# Mutations in a helical minibinder against a betaproteobacterial sulfurtransferase

Target sulfurtransferase: MPVQRLFVATATALMLLSIHACSRDSGPALAAPEAFAQAQAGKLTLIDIRRPDEWRQTGVAKNALRINMAHPQGASGFVQQVATEVGGDRNTPIGLICRTGNRTSHMQHALREAGFTQVYNIKEGMVGSAAGPGWIARGLPVEPCKTC

Starting 75-residue minibinder: DKIIKKIIEELIEFLIDFKEFIKYFYLFIKTLIESIKNGNINYEKLKIYIEYAYIYYNDAYEALRELIKFIEEAA

This is the structural model for those sequences.
Amino acid sequence: MPVQRLFVATATALMLLSIHACSRDSGPALAAPEAFAQAQAGKLTLIDIRRPDEWRQTGVAKNALRINMAHPQGASGFVQQVATEVGGDRNTPIGLICRTGNRTSHMQHALREAGFTQVYNIKEGMVGSAAGPGWIARGLPVEPCKTC
Amino acid sequence: DKIIKKIIEELIEFLIDFKEFIKYFYLFIKTLIESIKNGNINYEKLKIYIEYAYIYYNDAYEALRELIKFIEEAA
Repeated sequence: MPVQRLFVATATALMLLSIHACSRDSGPALAAPEAFAQAQAGKLTLIDIRRPDEWRQTGVAKNALRINMAHPQGASGFVQQVATEVGGDRNTPIGLICRTGNRTSHMQHALREAGFTQVYNIKEGMVGSAAGPGWIARGLPVEPCKTC
Repeated sequence: DKIIKKIIEELIEFLIDFKEFIKYFYLFIKTLIESIKNGNINYEKLKIYIEYAYIYYNDAYEALRELIKFIEEAA
């Protein structure tokens, strides 16, 4: 295979990576305590999109659904799993949480592109980010998931 | 001792995220080579793999930034 064709394809992929960085900052956000209060009131469906090893390591935010963002069908497979969990109601208020808010910014965009109207990113995540100290450091309830 | 624990935890997270990035970037390159050999470009798989590679690259980058921050706090 020509080395020039592989180099051009690799460079194009790196350029596409740069374009996606801009889209991750555009969605609505929730602080972790507000997300917990709304979930407890039944007004928010909380979803932890991390890997199972991360769920086992830290536990999962209380009452969060566990839906790994990584799917063989990509982001659209993740979107379809979310749609199933909310019974097809794309107006369901959804709060996404991951480790630090990065993965959730990408999946928030994917859900909104698929017509979900109320998708919030918990940008401080489970372990904290620039947006705040995180679910765990704030002392919010966590459910163990050692068998995840 | 608390800051050293944070440094070790963030280093481990960086290594995990970087491993995931390498995995998906490898799958992207492998799929690209196979597509060229077959004369049929699998745009669906290419998009999936490069998007996941990008996400884990950003996670690895964030973990590295936090590691640097904790090392600076320890100094």

The target site combined a charged patch (Arg51, Asp53, Glu54, Gln57, Arg99), a loop running from Asn68 to Gly74, and a helix bearing Asn102, Arg103 and His106. The binder's first helix faced the charged patch, while its second lay against the loop and helix. Every structure and outcome described here was computed, and none was measured.

## Helix 1 along the charged patch

The first step, Ile16Lys, was predicted to be beneficial and was carried forward. Isoleucine had only grazed target Arg51, whereas lysine hydrogen-bonded to target Gln57. Binder Glu20 and Tyr56 also gained packing against target Arg51 and Arg103, respectively. A long, polar side chain appeared to suit this position.

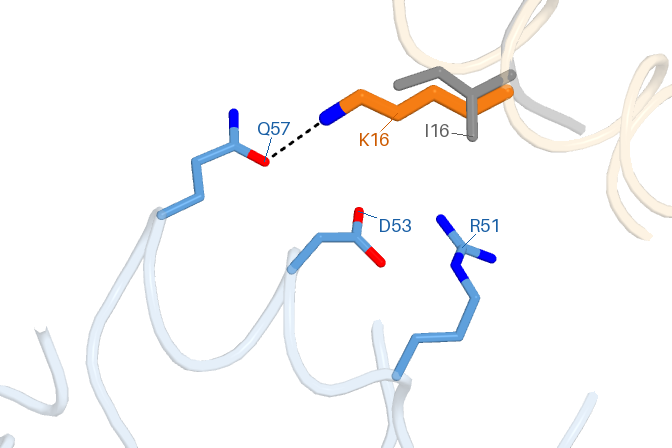
Ile16Lys with target Arg51, Asp53 and Gln57; close-ups show the old side chain in gray, the new in orange and target residues in blue. Each close-up shows one of several predicted models, with close polar atoms joined by dashes; a bond that most other predictions lack is treated as absent in the text.

Glu10Met was neutral in the prediction and was not retained. The salt bridge to target Arg99 disappeared, and methionine found no stable partner. Binder Asp17 gained a salt bridge to target Arg51, which may have compensated.

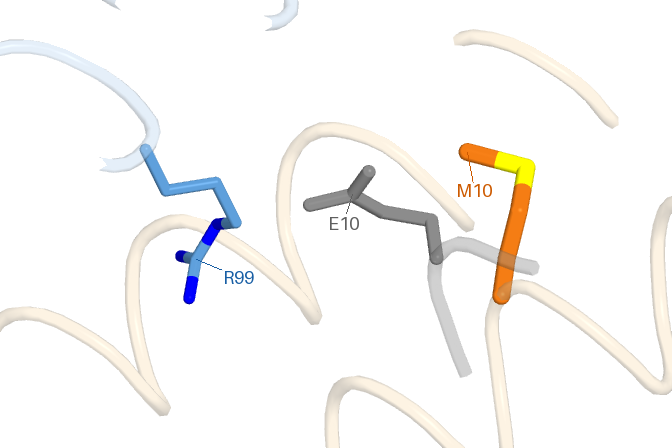
Glu10Met with target Arg99.

Lys16Phe underperformed the best design so far in silico. The ring could not reproduce the hydrogen bond to target Gln57 and merely brushed Arg51. The binder shifted, losing contacts made by its Glu20, Tyr52 and Tyr56, again suggesting a preference for polarity here.

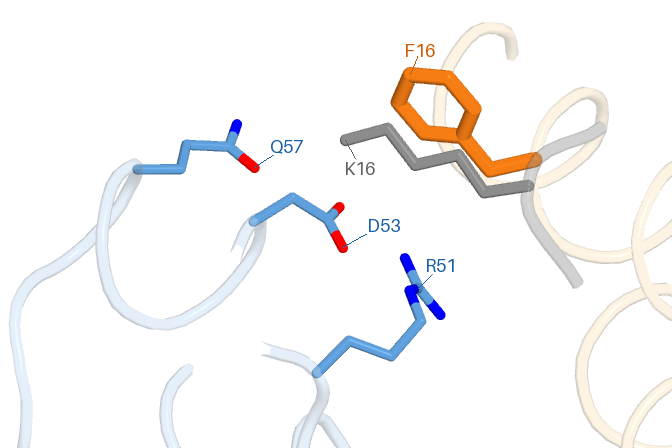
Lys16Phe with target Arg51, Asp53 and Gln57.

Asp17Leu also ranked lower. Aspartate had made only marginal contact with target Arg51, and leucine skimmed Arg51, Arg99 and Arg103, while binder Lys16 lost its hydrogen bond. An acid was probably a better neighbor for these arginines than a hydrocarbon.

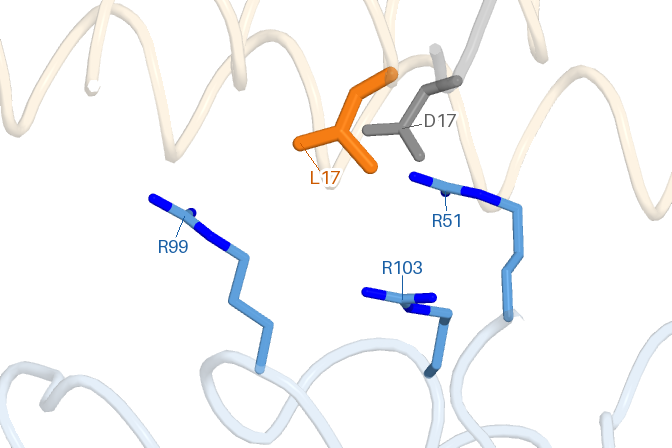
Asp17Leu with target Arg51, Arg99 and Arg103.

With Glu20Gly, the design came out far behind in the prediction. Packing against target Arg51 vanished, the binder moved, and its Lys16 and Tyr56 lost their contacts. Glycine offers no side chain and tends to destabilize helices, and either effect could have contributed.

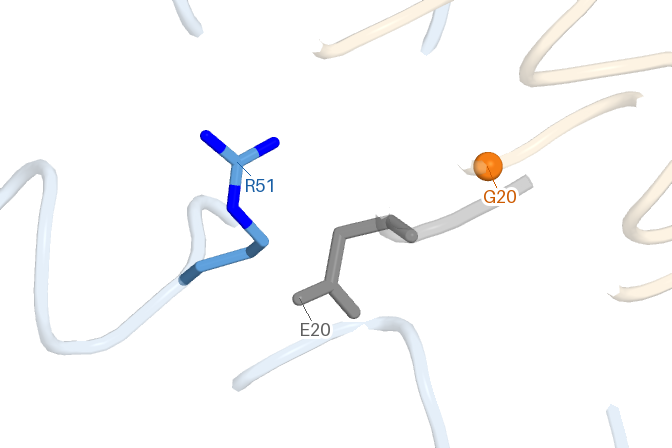
Glu20Gly with target Arg51.

## Helix 2 against the Met69 loop and Arg103

The paired mutations Lys16Ala and Tyr52Leu were predicted to be strongly deleterious. Tyrosine had hydrogen-bonded to the target backbone at Met69, His71 and Gly74 and packed against Met69, Ala70 and Gly74. Leucine kept only the Ala70 contact, and alanine gave up the bond to target Gln57. The cost could not be divided between the two mutations.

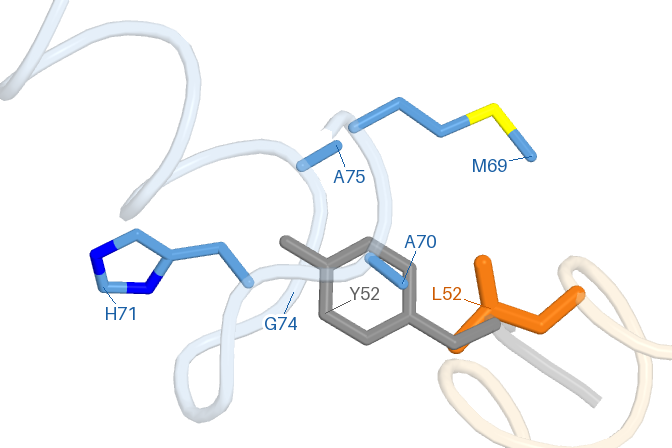
Tyr52Leu with target Met69, Ala70, His71, Gly74 and Ala75.

Tyr56Gly ranked below the best design so far. The ring had rested on target Met69 and Arg103, and glycine engaged neither; binder Tyr54 also lost contact with target Ala21. Removing the surface that covered those long side chains was a likely cause.

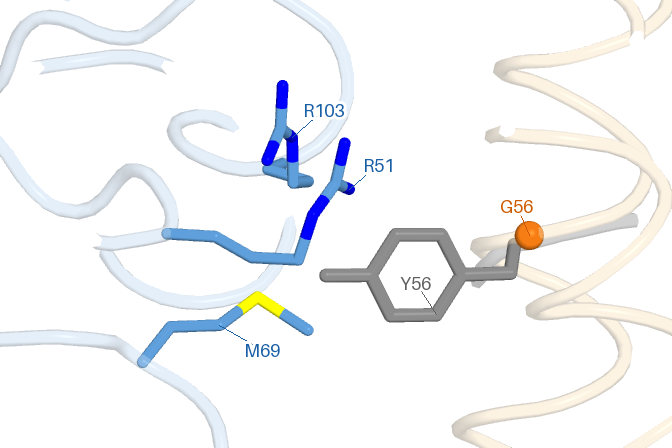
Tyr56Gly with target Arg51, Met69 and Arg103.

Histidine at the same position, Tyr56His, underperformed in silico too. Its smaller, more polar ring scarcely reached target Met69 and no longer packed on Arg103, and binder Lys16 lost its hydrogen bond. Aromatic character alone seemed insufficient.

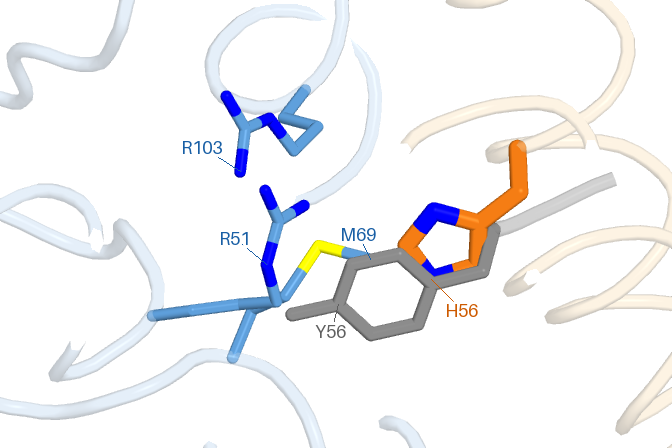
Tyr56His with target Arg51, Met69 and Arg103.

Asp59Phe fell far behind in the prediction. Aspartate had hydrogen-bonded to target Asn102 and both packed against and formed a salt bridge with Arg103. With phenylalanine, which can make neither polar interaction, the binder could not be placed reliably, so no new contacts could be assigned.

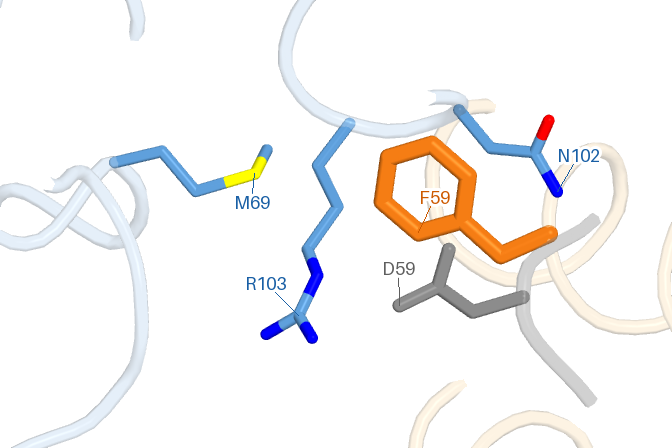
Asp59Phe with target Met69, Asn102 and Arg103.

Asp59Tyr likewise ranked much lower and left the binding mode uncertain. Adding a hydroxyl to the ring did not make up for the carboxylate. Together, these steps suggested a need for small size, negative charge or both beside target Asn102 and Arg103.

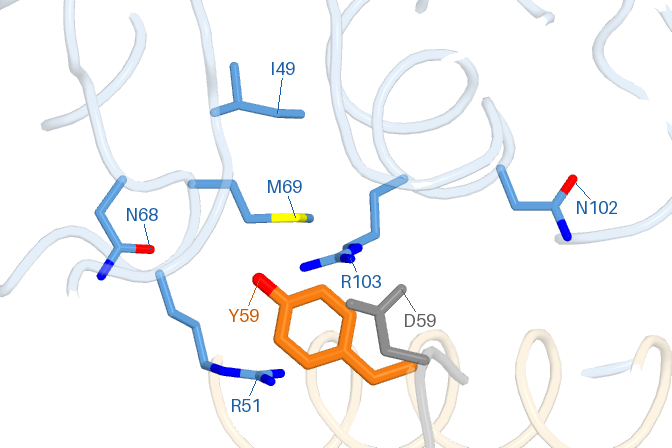
Asp59Tyr with target Ile49, Arg51, Asn68, Met69, Asn102 and Arg103.

## Helix 1 beside Glu54 and Arg99

Glu13Gln outperformed the best design so far in silico and joined Lys16 in subsequent steps. Glutamate had formed a salt bridge with target Arg99 but sat close to the like charge of target Glu54. Glutamine still packed on Arg99 and hydrogen-bonded to Glu54, so relief of repulsion plausibly outweighed the lost bridge.

Elsewhere, binder Asp17 gained a salt bridge to target Arg51, although it also approached Glu54. The design advanced despite losing the bond from binder Lys16 to target Gln57 and the packing of binder Tyr56 on target Arg103.

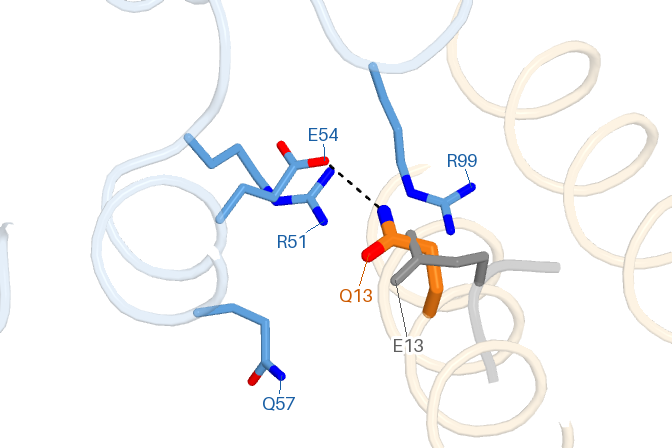
Glu13Gln with target Arg51, Glu54, Gln57 and Arg99.

Glu10Trp was predicted to be deleterious. The salt bridge to target Arg99 gave way to a glancing contact, and binder Gln13 lost its hydrogen bond to target Glu54. Because methionine had been tolerated earlier, the bulky indole may have mattered more than the missing charge.

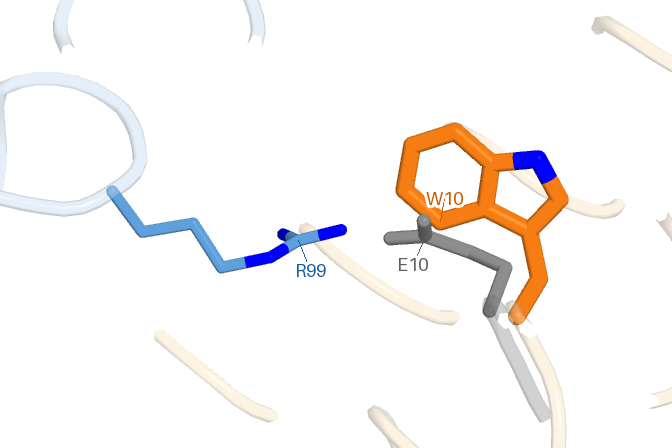
Glu10Trp with target Arg99.

## The Met69 loop and neighboring Arg51

Tyr52Phe came out behind in the prediction. Phenylalanine preserved the packing on target Met69, Ala70 and Gly74 but lost the hydrogen bonds to the loop backbone. Since the residues differ only by a hydroxyl, this step pointed to a contribution from that group.

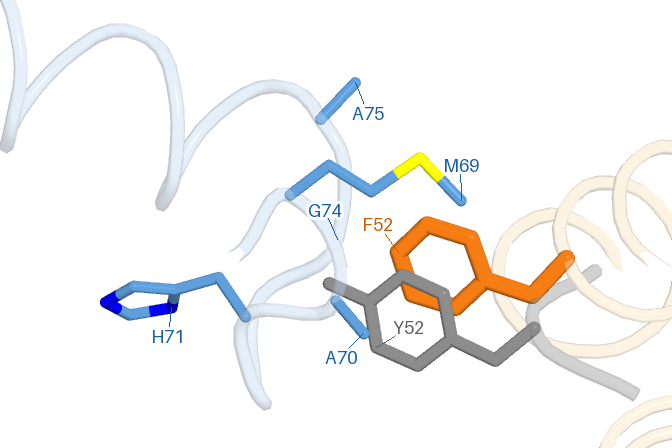
Tyr52Phe with target Met69, Ala70, His71, Gly74 and Ala75.

The Tyr56Arg design ranked lower. Arginine traded packing on target Met69 for packing on Arg103 and brought positive charge close to both Arg51 and Arg103. Repulsion may have added to the feature shared by all replacements tried here, the loss of good contact with Met69.

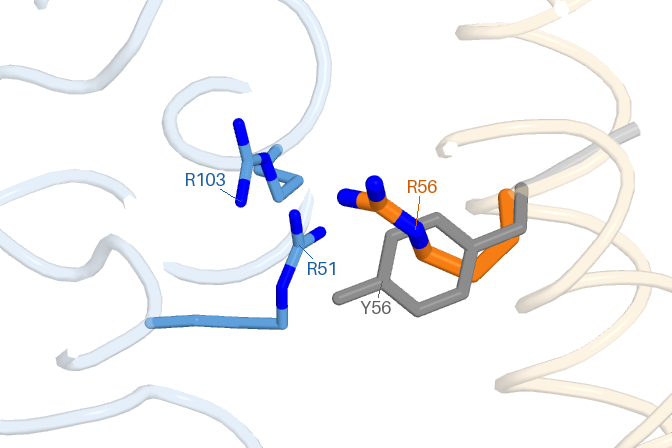
Tyr56Arg with target Arg51 and Arg103, the old binder superimposed on the new pose.

Glu20Val left the predicted ranking essentially unchanged and was not kept. Valine packed against target Arg51 as glutamate had, and added contacts with target Leu6 and Leu17 elsewhere brought no clear advantage. Set beside the glycine result, this suggested that having a side chain mattered more than its charge.

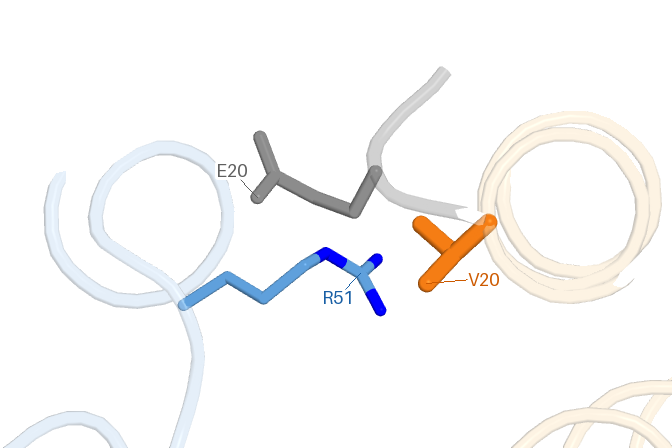
Glu20Val with target Arg51.

## Helix 2 near Thr100 and His106

Introduced together, Glu51Leu and Glu62Ile were predicted to be beneficial and were retained. Binder Glu51 had lacked a stable target contact, and leucine only brushed target His106. Binder Glu62 had grazed target Thr100, whereas isoleucine packed against both Thr100 and Asn102. The binder shifted, and its Tyr56 gained packing on target Arg51 and Arg103. Closer nonpolar contact may have helped, but neither mutation was tested alone.

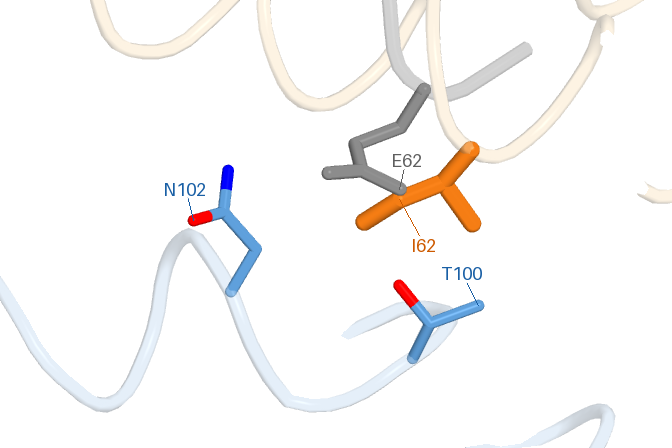
Glu62Ile with target Thr100 and Asn102.

## The complete interface

The best design overall carried Glu13Gln, Ile16Lys, Glu51Leu and Glu62Ile. It ranked far above the starting design, and its interface was predicted with confidence.

Final sequence: DKIIKKIIEELIQFLKDFKEFIKYFYLFIKTLIESIKNGNINYEKLKIYILYAYIYYNDAYIALRELIKFIEEAA

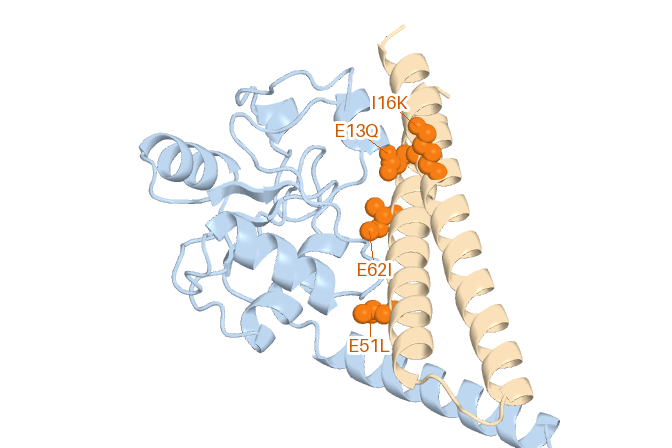
The final complex, with the target in pale blue, the binder in pale orange and side chains that differ from the start as orange spheres.

On helix 2, the predictions favored tyrosine at binder position 52 to pack on the target's Met69 loop and hydrogen-bond to its backbone. They also favored tyrosine at 56, covering target Arg51, Met69 and Arg103, and aspartate at 59, engaging Asn102 and Arg103. Leu51 and Ile62 were supported only as a pair. Binder Ile48, Tyr54 and Ile55 supplied further packing but were never varied.

On helix 1, the predictions favored neutral, polar Gln13 between target Glu54 and Arg99. They also preferred Lys16 and Asp17, which in the final model formed salt bridges with target Asp53 and Arg51, respectively. Position 20 accepted glutamate or valine against Arg51, and position 10 accepted glutamate or methionine.

The computed results argued against large rings at binder positions 10, 16 and 59, leucine at 17, glycine at 20 or 56, histidine or arginine at 56, and removal of the Tyr52 hydroxyl.